The surface covered by this binder centred on a proline, leucine and glycine in a short helical stretch, flanked by aromatic side chains from strands and by loops carrying prolines, serines and basic residues. It belongs to a cyclophilin TM1367-like domain-containing protein from unclassified Candidatus Bathyarchaeota.

Target sequence: MSLSRFKVLFEFENGVKVYGELSKIYAPNTVNKLINRLPLDGRVESKDGWLYFIIDHRLSPEKPRRTCEPGWIAYWPLGKAICLFYRSVSLSSPVNRIGDLSSGFEVLAEIPSGTRVRVRTV

Starting minibinder, 77 residues: KSEKDMTYEELRAEAFKVLYEVVEDALKSEDPLEDAKYLYGVYKYWQGESDDPNWKRIYKEQMEYVEELIKKLKEAQ

The two are predicted to dock like this:
Amino acid sequence: MSLSRFKVLFEFENGVKVYGELSKIYAPNTVNKLINRLPLDGRVESKDGWLYFIIDHRLSPEKPRRTCEPGWIAYWPLGKAICLFYRSVSLSSPVNRIGDLSSGFEVLAEIPSGTRVRVRTV
Amino acid sequence: KSEKDMTYEELRAEAFKVLYEVVEDALKSEDPLEDAKYLYGVYKYWQGESDDPNWKRIYKEQMEYVEELIKKLKEAQ
Repeated sequence: MSLSRFKVLFEFENGVKVYGELSKIYAPNTVNKLINRLPLDGRVESKDGWLYFIIDHRLSPEKPRRTCEPGWIAYWPLGKAICLFYRSVSLSSPVNRIGDLSSGFEVLAEIPSGTRVRVRTV
Repeated sequence: KSEKDMTYEELRAEAFKVLYEVVEDALKSEDPLEDAKYLYGVYKYWQGESDDPNWKRIYKEQMEYVEELIKKLKEAQ
């Protein structure tokens, strides 16, 4: 159906589910490569205002951003990780913005480090 | 603390803290030389894309650090 936007679901082992959408408008090369790798699994590292989980893929930087906004989905080249932001965050190394989380993403603040997560197309 | 309130030295220190962490991870990886080459390419891309003179300088210094690491890894082979 859509060639440029892809609906996704982040499923956390504690039962939390957060929907989102990846969009080639932000980072077409990154999104293209990630879509071909879904589903992906990882373990959460929770931070203040965001969380990430490492994926085993080296993706190139693309349209780098260091100031991130609530609701962003991003790929972090230095960490080889997918990042989810639920507050504004300034990072010392840039990310590739790749999408947006649906409403209700504030629950991400409740997810502890070590929680397993899976992202897949829906 | 807002980035606009930070000195060059403060920005560089935070950036290099991250660099040291990812270099440590690369050295422990299955293929440290390939990971180091990946890091070099990432910093090179950011250096070329940045319009901020402080960040361009920081990225260039990080590239130089990783380039030296790559030389040492090749010599150890």

All structures and binding outcomes here were computed, and none was measured.

At the start, binder helix 2 supplied most of the contacts, through Asp35, Tyr38, Val42, Tyr43, Tyr45 and Trp46. Val22 on helix 1, Trp55 on helix 3 and Glu3 in a loop also reached the target. Each mutant was made from, and compared with, the best binder so far, called the template.

Asp25→Arg, on helix 1, was predicted to strengthen binding greatly. The aspartate had no lasting contact, whereas the arginine lay against target Ile54, and binder Tyr38 also picked up target Leu59. The longer reach may have helped, as may the switch to a positive charge in the neighbourhood of target Asp56. This mutant became the template.

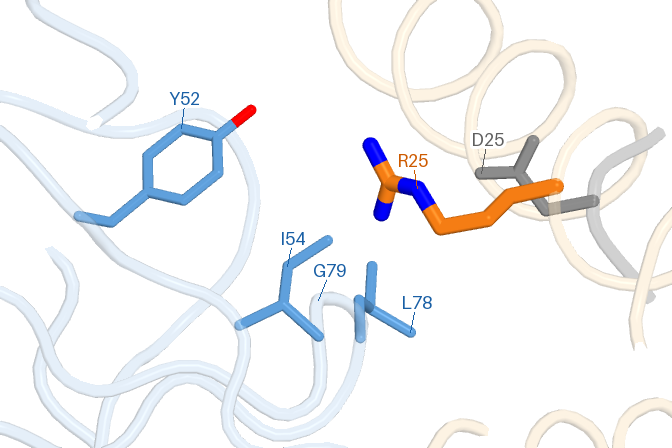
Asp25→Arg, with the old side chain in gray, the new one in orange, and target Tyr52, Ile54, Leu78 and Gly79 in blue. In every panel, a dashed line is a polar contact in that particular model; the text follows the consensus of the predictions, so the two can differ.

Tyr38→Val, on helix 2, had a large negative predicted effect. The tyrosine had nestled among target Arg58, Leu59, Pro77 and Lys80, hydrogen bonding to Tyr75 and to the backbone of Leu59 and Pro77. Valine, short and without a hydroxyl, reached only Arg58. Binder Asp35 also lost its salt bridge to target Lys80, suggesting that the ring supported neighbouring contacts too.

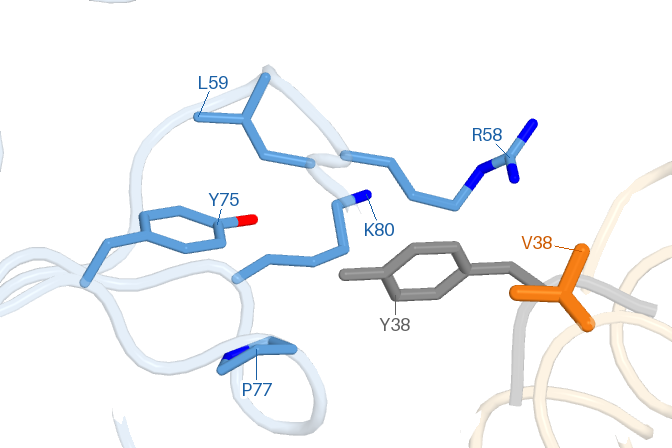
Tyr38→Val beside target Arg58, Leu59, Tyr75, Pro77 and Lys80.

With Val42→Phe, one helical turn along, predicted affinity was much lower. Both side chains touched target Pro61, Pro77 and Leu78, but binder Tyr38 lost its interactions with target Leu59 and Tyr75. The larger ring probably disturbed the seating of helix 2, which new contacts from binder Glu3, Val18 and Arg25 did not offset.

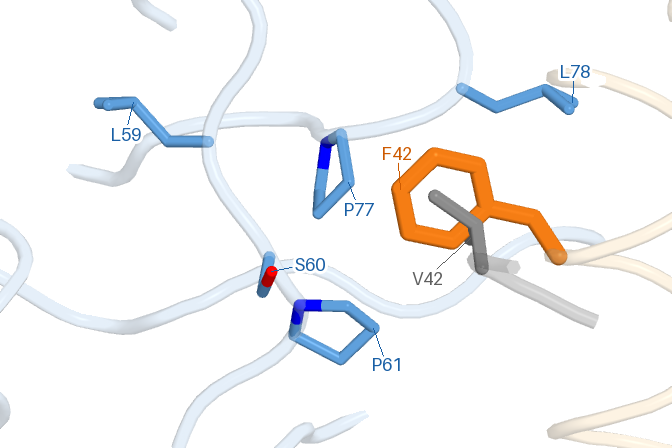
Val42→Phe with target residues including Pro61, Pro77 and Leu78.

The double mutant Tyr38→Trp/Tyr45→Leu was predicted to be very damaging. Tryptophan still met target Arg58 and Pro77 but made none of the tyrosine's hydrogen bonds, while Leu45 kept target Pro61 and let go of Pro64. The salt bridge from binder Asp35 to target Lys80 also broke. Both positions lost contacts, so the blame could not be divided.

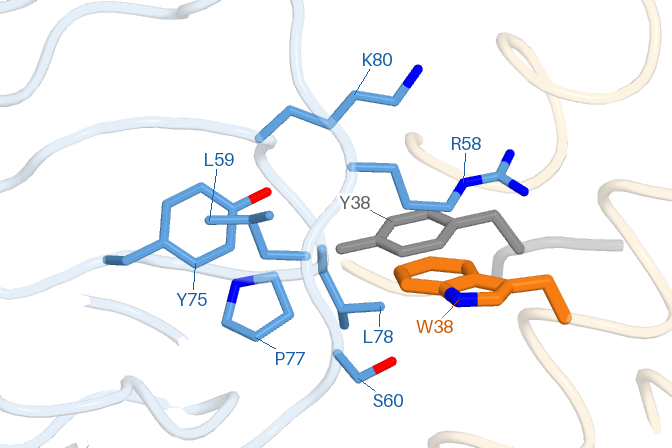
The Tyr38→Trp mutation near target Arg58, Tyr75, Pro77 and Lys80.

Glu3→Leu left predicted binding essentially unchanged. This loop residue exchanged a salt bridge with target Arg66 for packing along Ser90, Leu91 and Ser92. Either the trade was even or neither interaction mattered much, and the template kept Glu3.

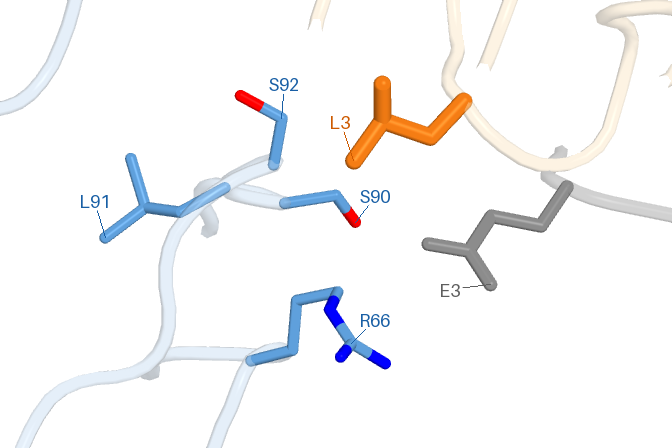
Glu3→Leu alongside target Arg66, Ser90, Leu91 and Ser92.

Asp35→Glu, on helix 2, was predicted to be tolerated, with no real gain. The longer acid preserved the salt bridges to target Arg58 and Lys80, although it came near the like charge of Asp56. Binder Tyr38 lost its hold on target Leu59, apparently at little net cost. Asp35 stayed.

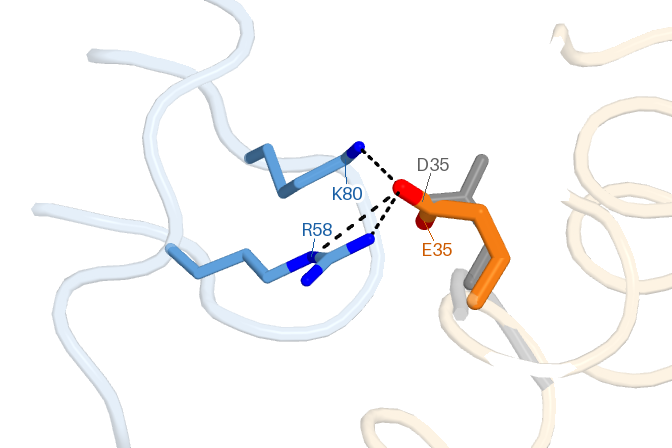
Asp35→Glu facing target Arg58 and Lys80.

Tyr38→Arg was predicted to weaken binding severely. Of the tyrosine's partners only target Arg58 remained, and that contact now brought two positive charges together. Repulsion plausibly added to the cost of the missing ring and hydrogen bonds, and binder Asp35 again parted from target Lys80.

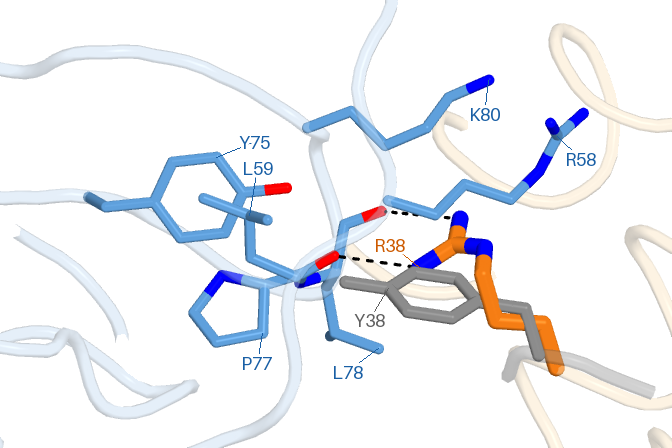
Tyr38→Arg amid target Arg58, Leu59, Tyr75, Pro77, Leu78 and Lys80.

For Glu3→Tyr/Tyr38→Leu, predicted binding was sharply reduced. Tyr3 gave up the salt bridge to target Arg66 and rested along Ser90, Leu91 and Ser92, while Leu38 retained only target Arg58. The earlier mutants pointed to position 38 as the likelier cause, though this pair alone could not establish that.

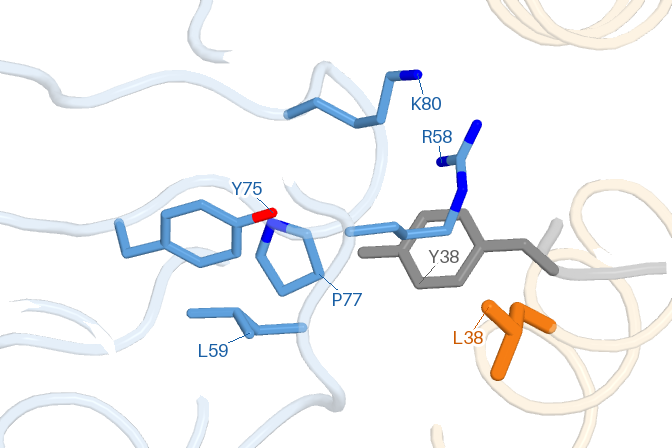
The Tyr38→Leu half of the pair, with target Arg58, Leu59, Tyr75, Pro77 and Lys80.

The predicted effect of Glu3→Asp was neutral. The shorter acid still formed the salt bridge with target Arg66, perhaps because a loop can adjust to a small change in reach. The mutation was not carried forward.

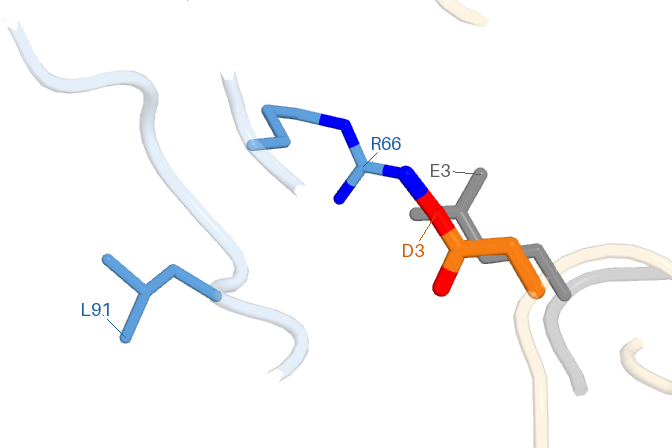
Glu3→Asp next to target Arg66 and Leu91.

Arg25→Tyr gave a far lower predicted affinity. Tyrosine leaned on target Ile54 just as arginine had, so the contacts did not explain the drop. Touching Ile54 was evidently not enough, and arginine's charge or flexibility may have been what counted.

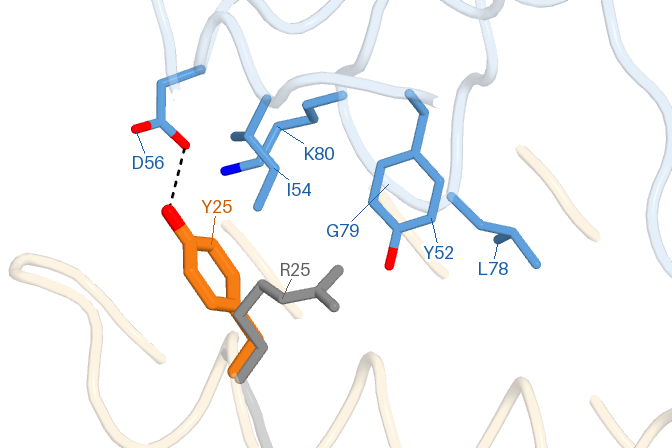
Arg25→Tyr with target residues including Tyr52, Ile54 and Asp56.

Ala15→Glu/Val42→Leu had a strongly negative predicted effect. Position 15, on helix 1, only grazed target Ser92 before and after. Leu42 kept valine's partners, but binder Trp46 lost target Pro64 and Pro77, and binder Trp55 lost target Ser92. Crowding at position 42 would agree with the phenylalanine result, although a cost from the new glutamate could not be excluded.

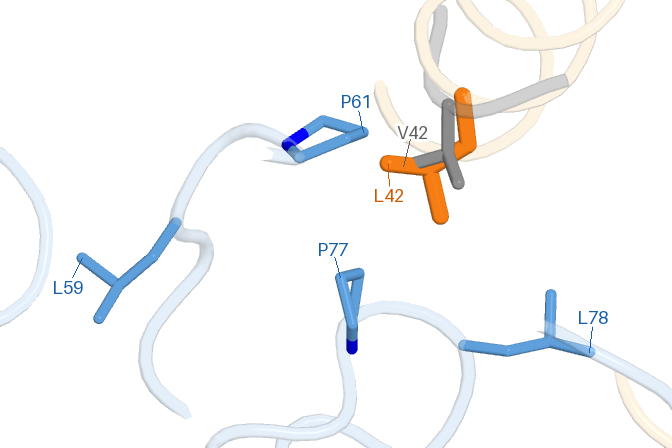
The Val42→Leu mutation among target Leu59, Pro61, Pro77 and Leu78.

Tyr38→Leu on its own was predicted to be highly damaging. Leucine again touched only target Arg58 and offered no side-chain hydrogen bonds. This mutation was therefore sufficient for a loss like that seen when it was paired with Glu3→Tyr. The site seemed to need tyrosine's shape and hydroxyl, beyond simple hydrophobicity.

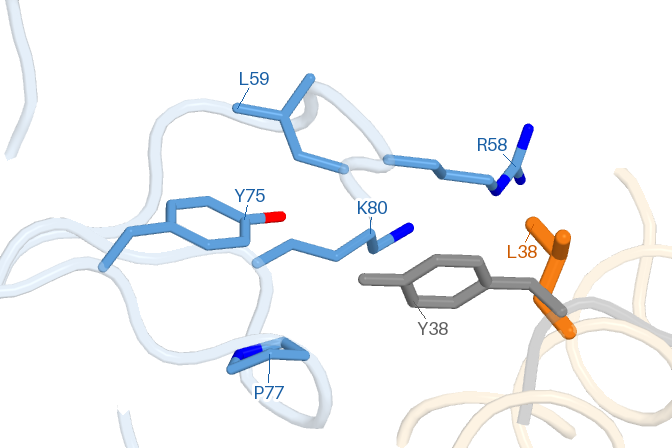
Tyr38→Leu opposite target Arg58, Leu59, Tyr75, Pro77 and Lys80.

Trp46→Phe, on helix 2, improved predicted binding. Tryptophan had spanned target Pro61, Pro64, Pro77, Leu78, Ser93 and Pro94, and phenylalanine kept all but Pro77 and Ser93. Binder Arg25 meanwhile gained a hydrogen bond to target Tyr52. Aromatic faces pack well against prolines, and the smaller ring may have let the binder settle more comfortably. This became the template, carrying Arg25 and Phe46.

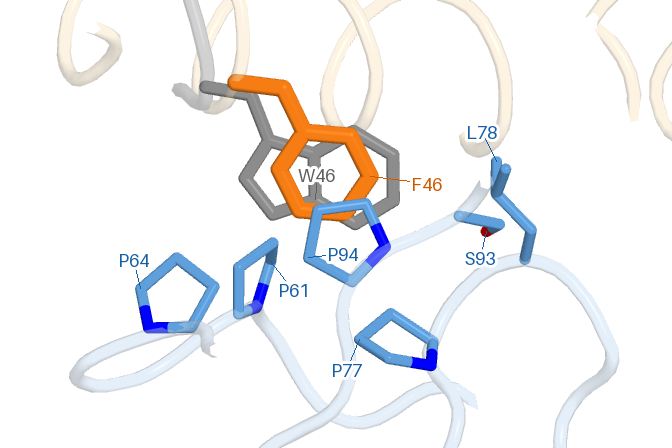
Trp46→Phe surrounded by target Pro61, Pro64, Pro77, Leu78, Ser93 and Pro94.

Val18→Asp, on helix 1, was predicted to weaken binding greatly. Valine had only brushed target Trp76, Leu78, Ser92 and Ser93. Aspartate hydrogen bonded to Ser92, while binder Val42 lost target Pro61 and binder Phe46 lost target Leu78. Stripping water from a carboxylate beside nonpolar residues probably cost more than the new bond returned.

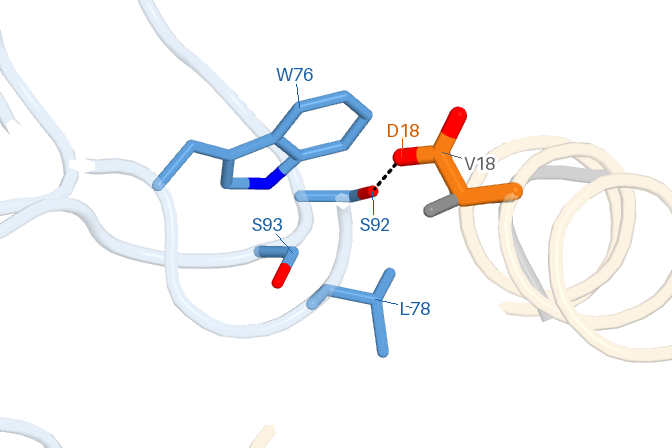
Val18→Asp near target Trp76, Leu78, Ser92 and Ser93.

With Val18→Glu, predicted affinity was lower, though less drastically. Glutamate made fuller contact than valine with target Trp76 and Leu78 and hydrogen bonded to Ser92 and Ser93. Its extra methylene may have softened the penalty for placing a charge there, but the added contacts still did not beat valine.

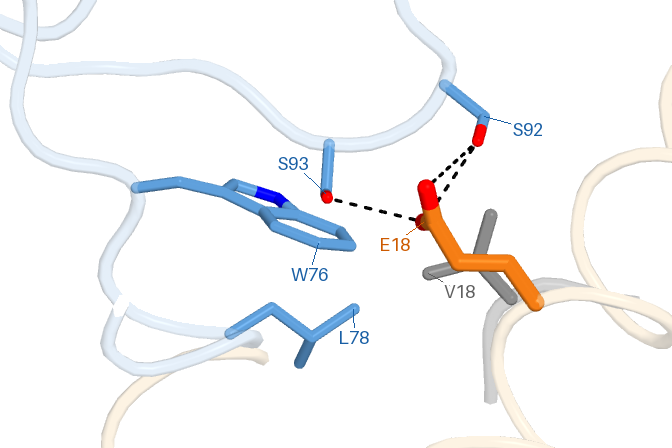
Val18→Glu beside target Trp76, Leu78, Ser92 and Ser93.

Arg25→Pro reduced predicted binding. Both the hydrogen bond to target Tyr52 and the packing against Ile54 disappeared, and proline made no stable contact in their place. It also removed the positive charge and, lacking a backbone amide hydrogen, may have strained helix 1.

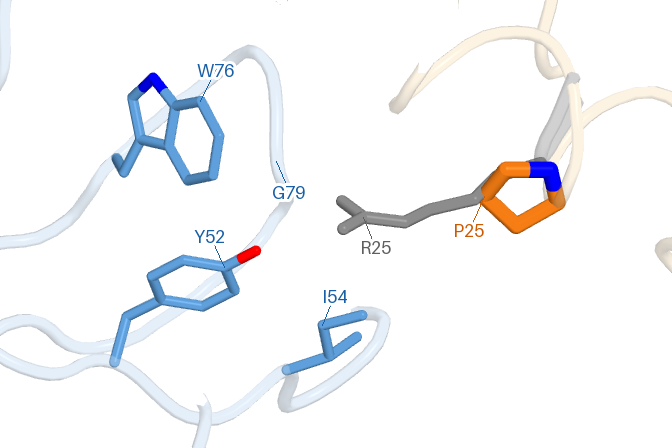
Arg25→Pro with target Tyr52, Ile54, Trp76 and Gly79.

Glu3→Gly was predicted to be tolerated, leaving binding about level. The salt bridge to target Arg66 vanished and nothing replaced it, suggesting that it had contributed little, as is common for exposed ion pairs. The template was kept.

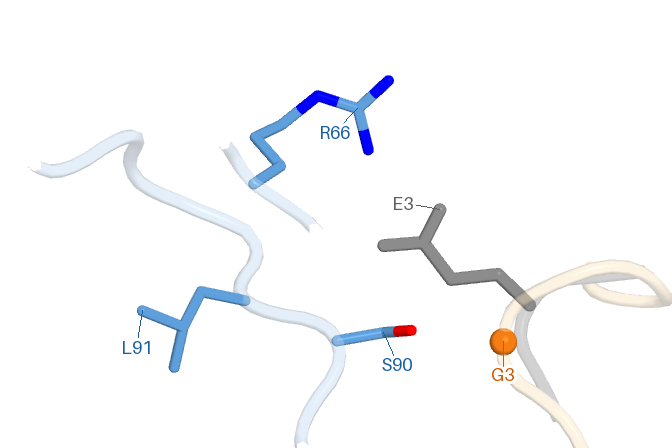
Glu3→Gly next to target Arg66, Ser90 and Leu91.

Glu14→Pro/Tyr43→Leu was predicted to be advantageous. Position 14, on helix 1, still only skimmed target Ser92, and Leu43 took over the tyrosine's contact with target Leu78. Binder Val18 and Val22 now packed against target Trp76, while binder Arg25 lost its bond to target Tyr52 and binder Phe46 left target Leu78. The helices may have shifted to fit the nonpolar patch better, but neither mutation was tested alone. Both were kept.

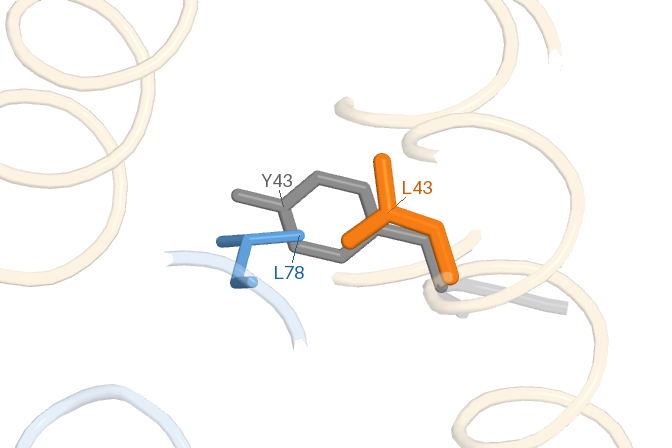
The Tyr43→Leu mutation against target Leu78.

The best design overall was thus Glu14→Pro/Asp25→Arg/Tyr43→Leu/Trp46→Phe, with a confidently modelled interface and much higher predicted affinity than the start.

Final sequence: KSEKDMTYEELRAPAFKVLYEVVERALKSEDPLEDAKYLYGVLKYFQGESDDPNWKRIYKEQMEYVEELIKKLKEAQ

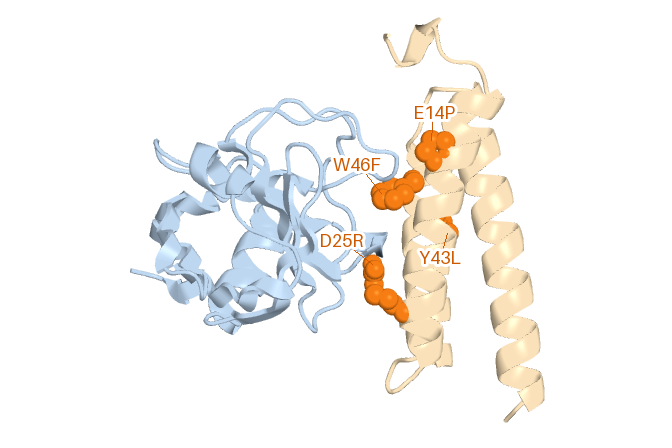
The final complex, with the target in pale blue, the binder in pale orange and side chains that differ from the start as orange spheres.

For this target, the predictions favored an interface carried by binder helix 2. Position 38 called for tyrosine, packed between target Arg58, Pro77 and Lys80 and hydrogen bonded to Tyr75 and nearby backbone. Binder position 42 did best with a compact valine, and position 46 preferred phenylalanine to tryptophan against the target's prolines. Either acid at binder position 35 paired with target Arg58 and Lys80. On helix 1, the predictions favored arginine at 25 near target Ile54 and a small nonpolar residue at 18 against target Trp76. Binder Pro14 and Leu43 were supported only as a pair, and position 3 was largely free to vary. The changes to avoid, by these predictions, were replacing Tyr38, adding bulk at 42, placing an acid at 18, and putting aspartate, tyrosine or proline at 25.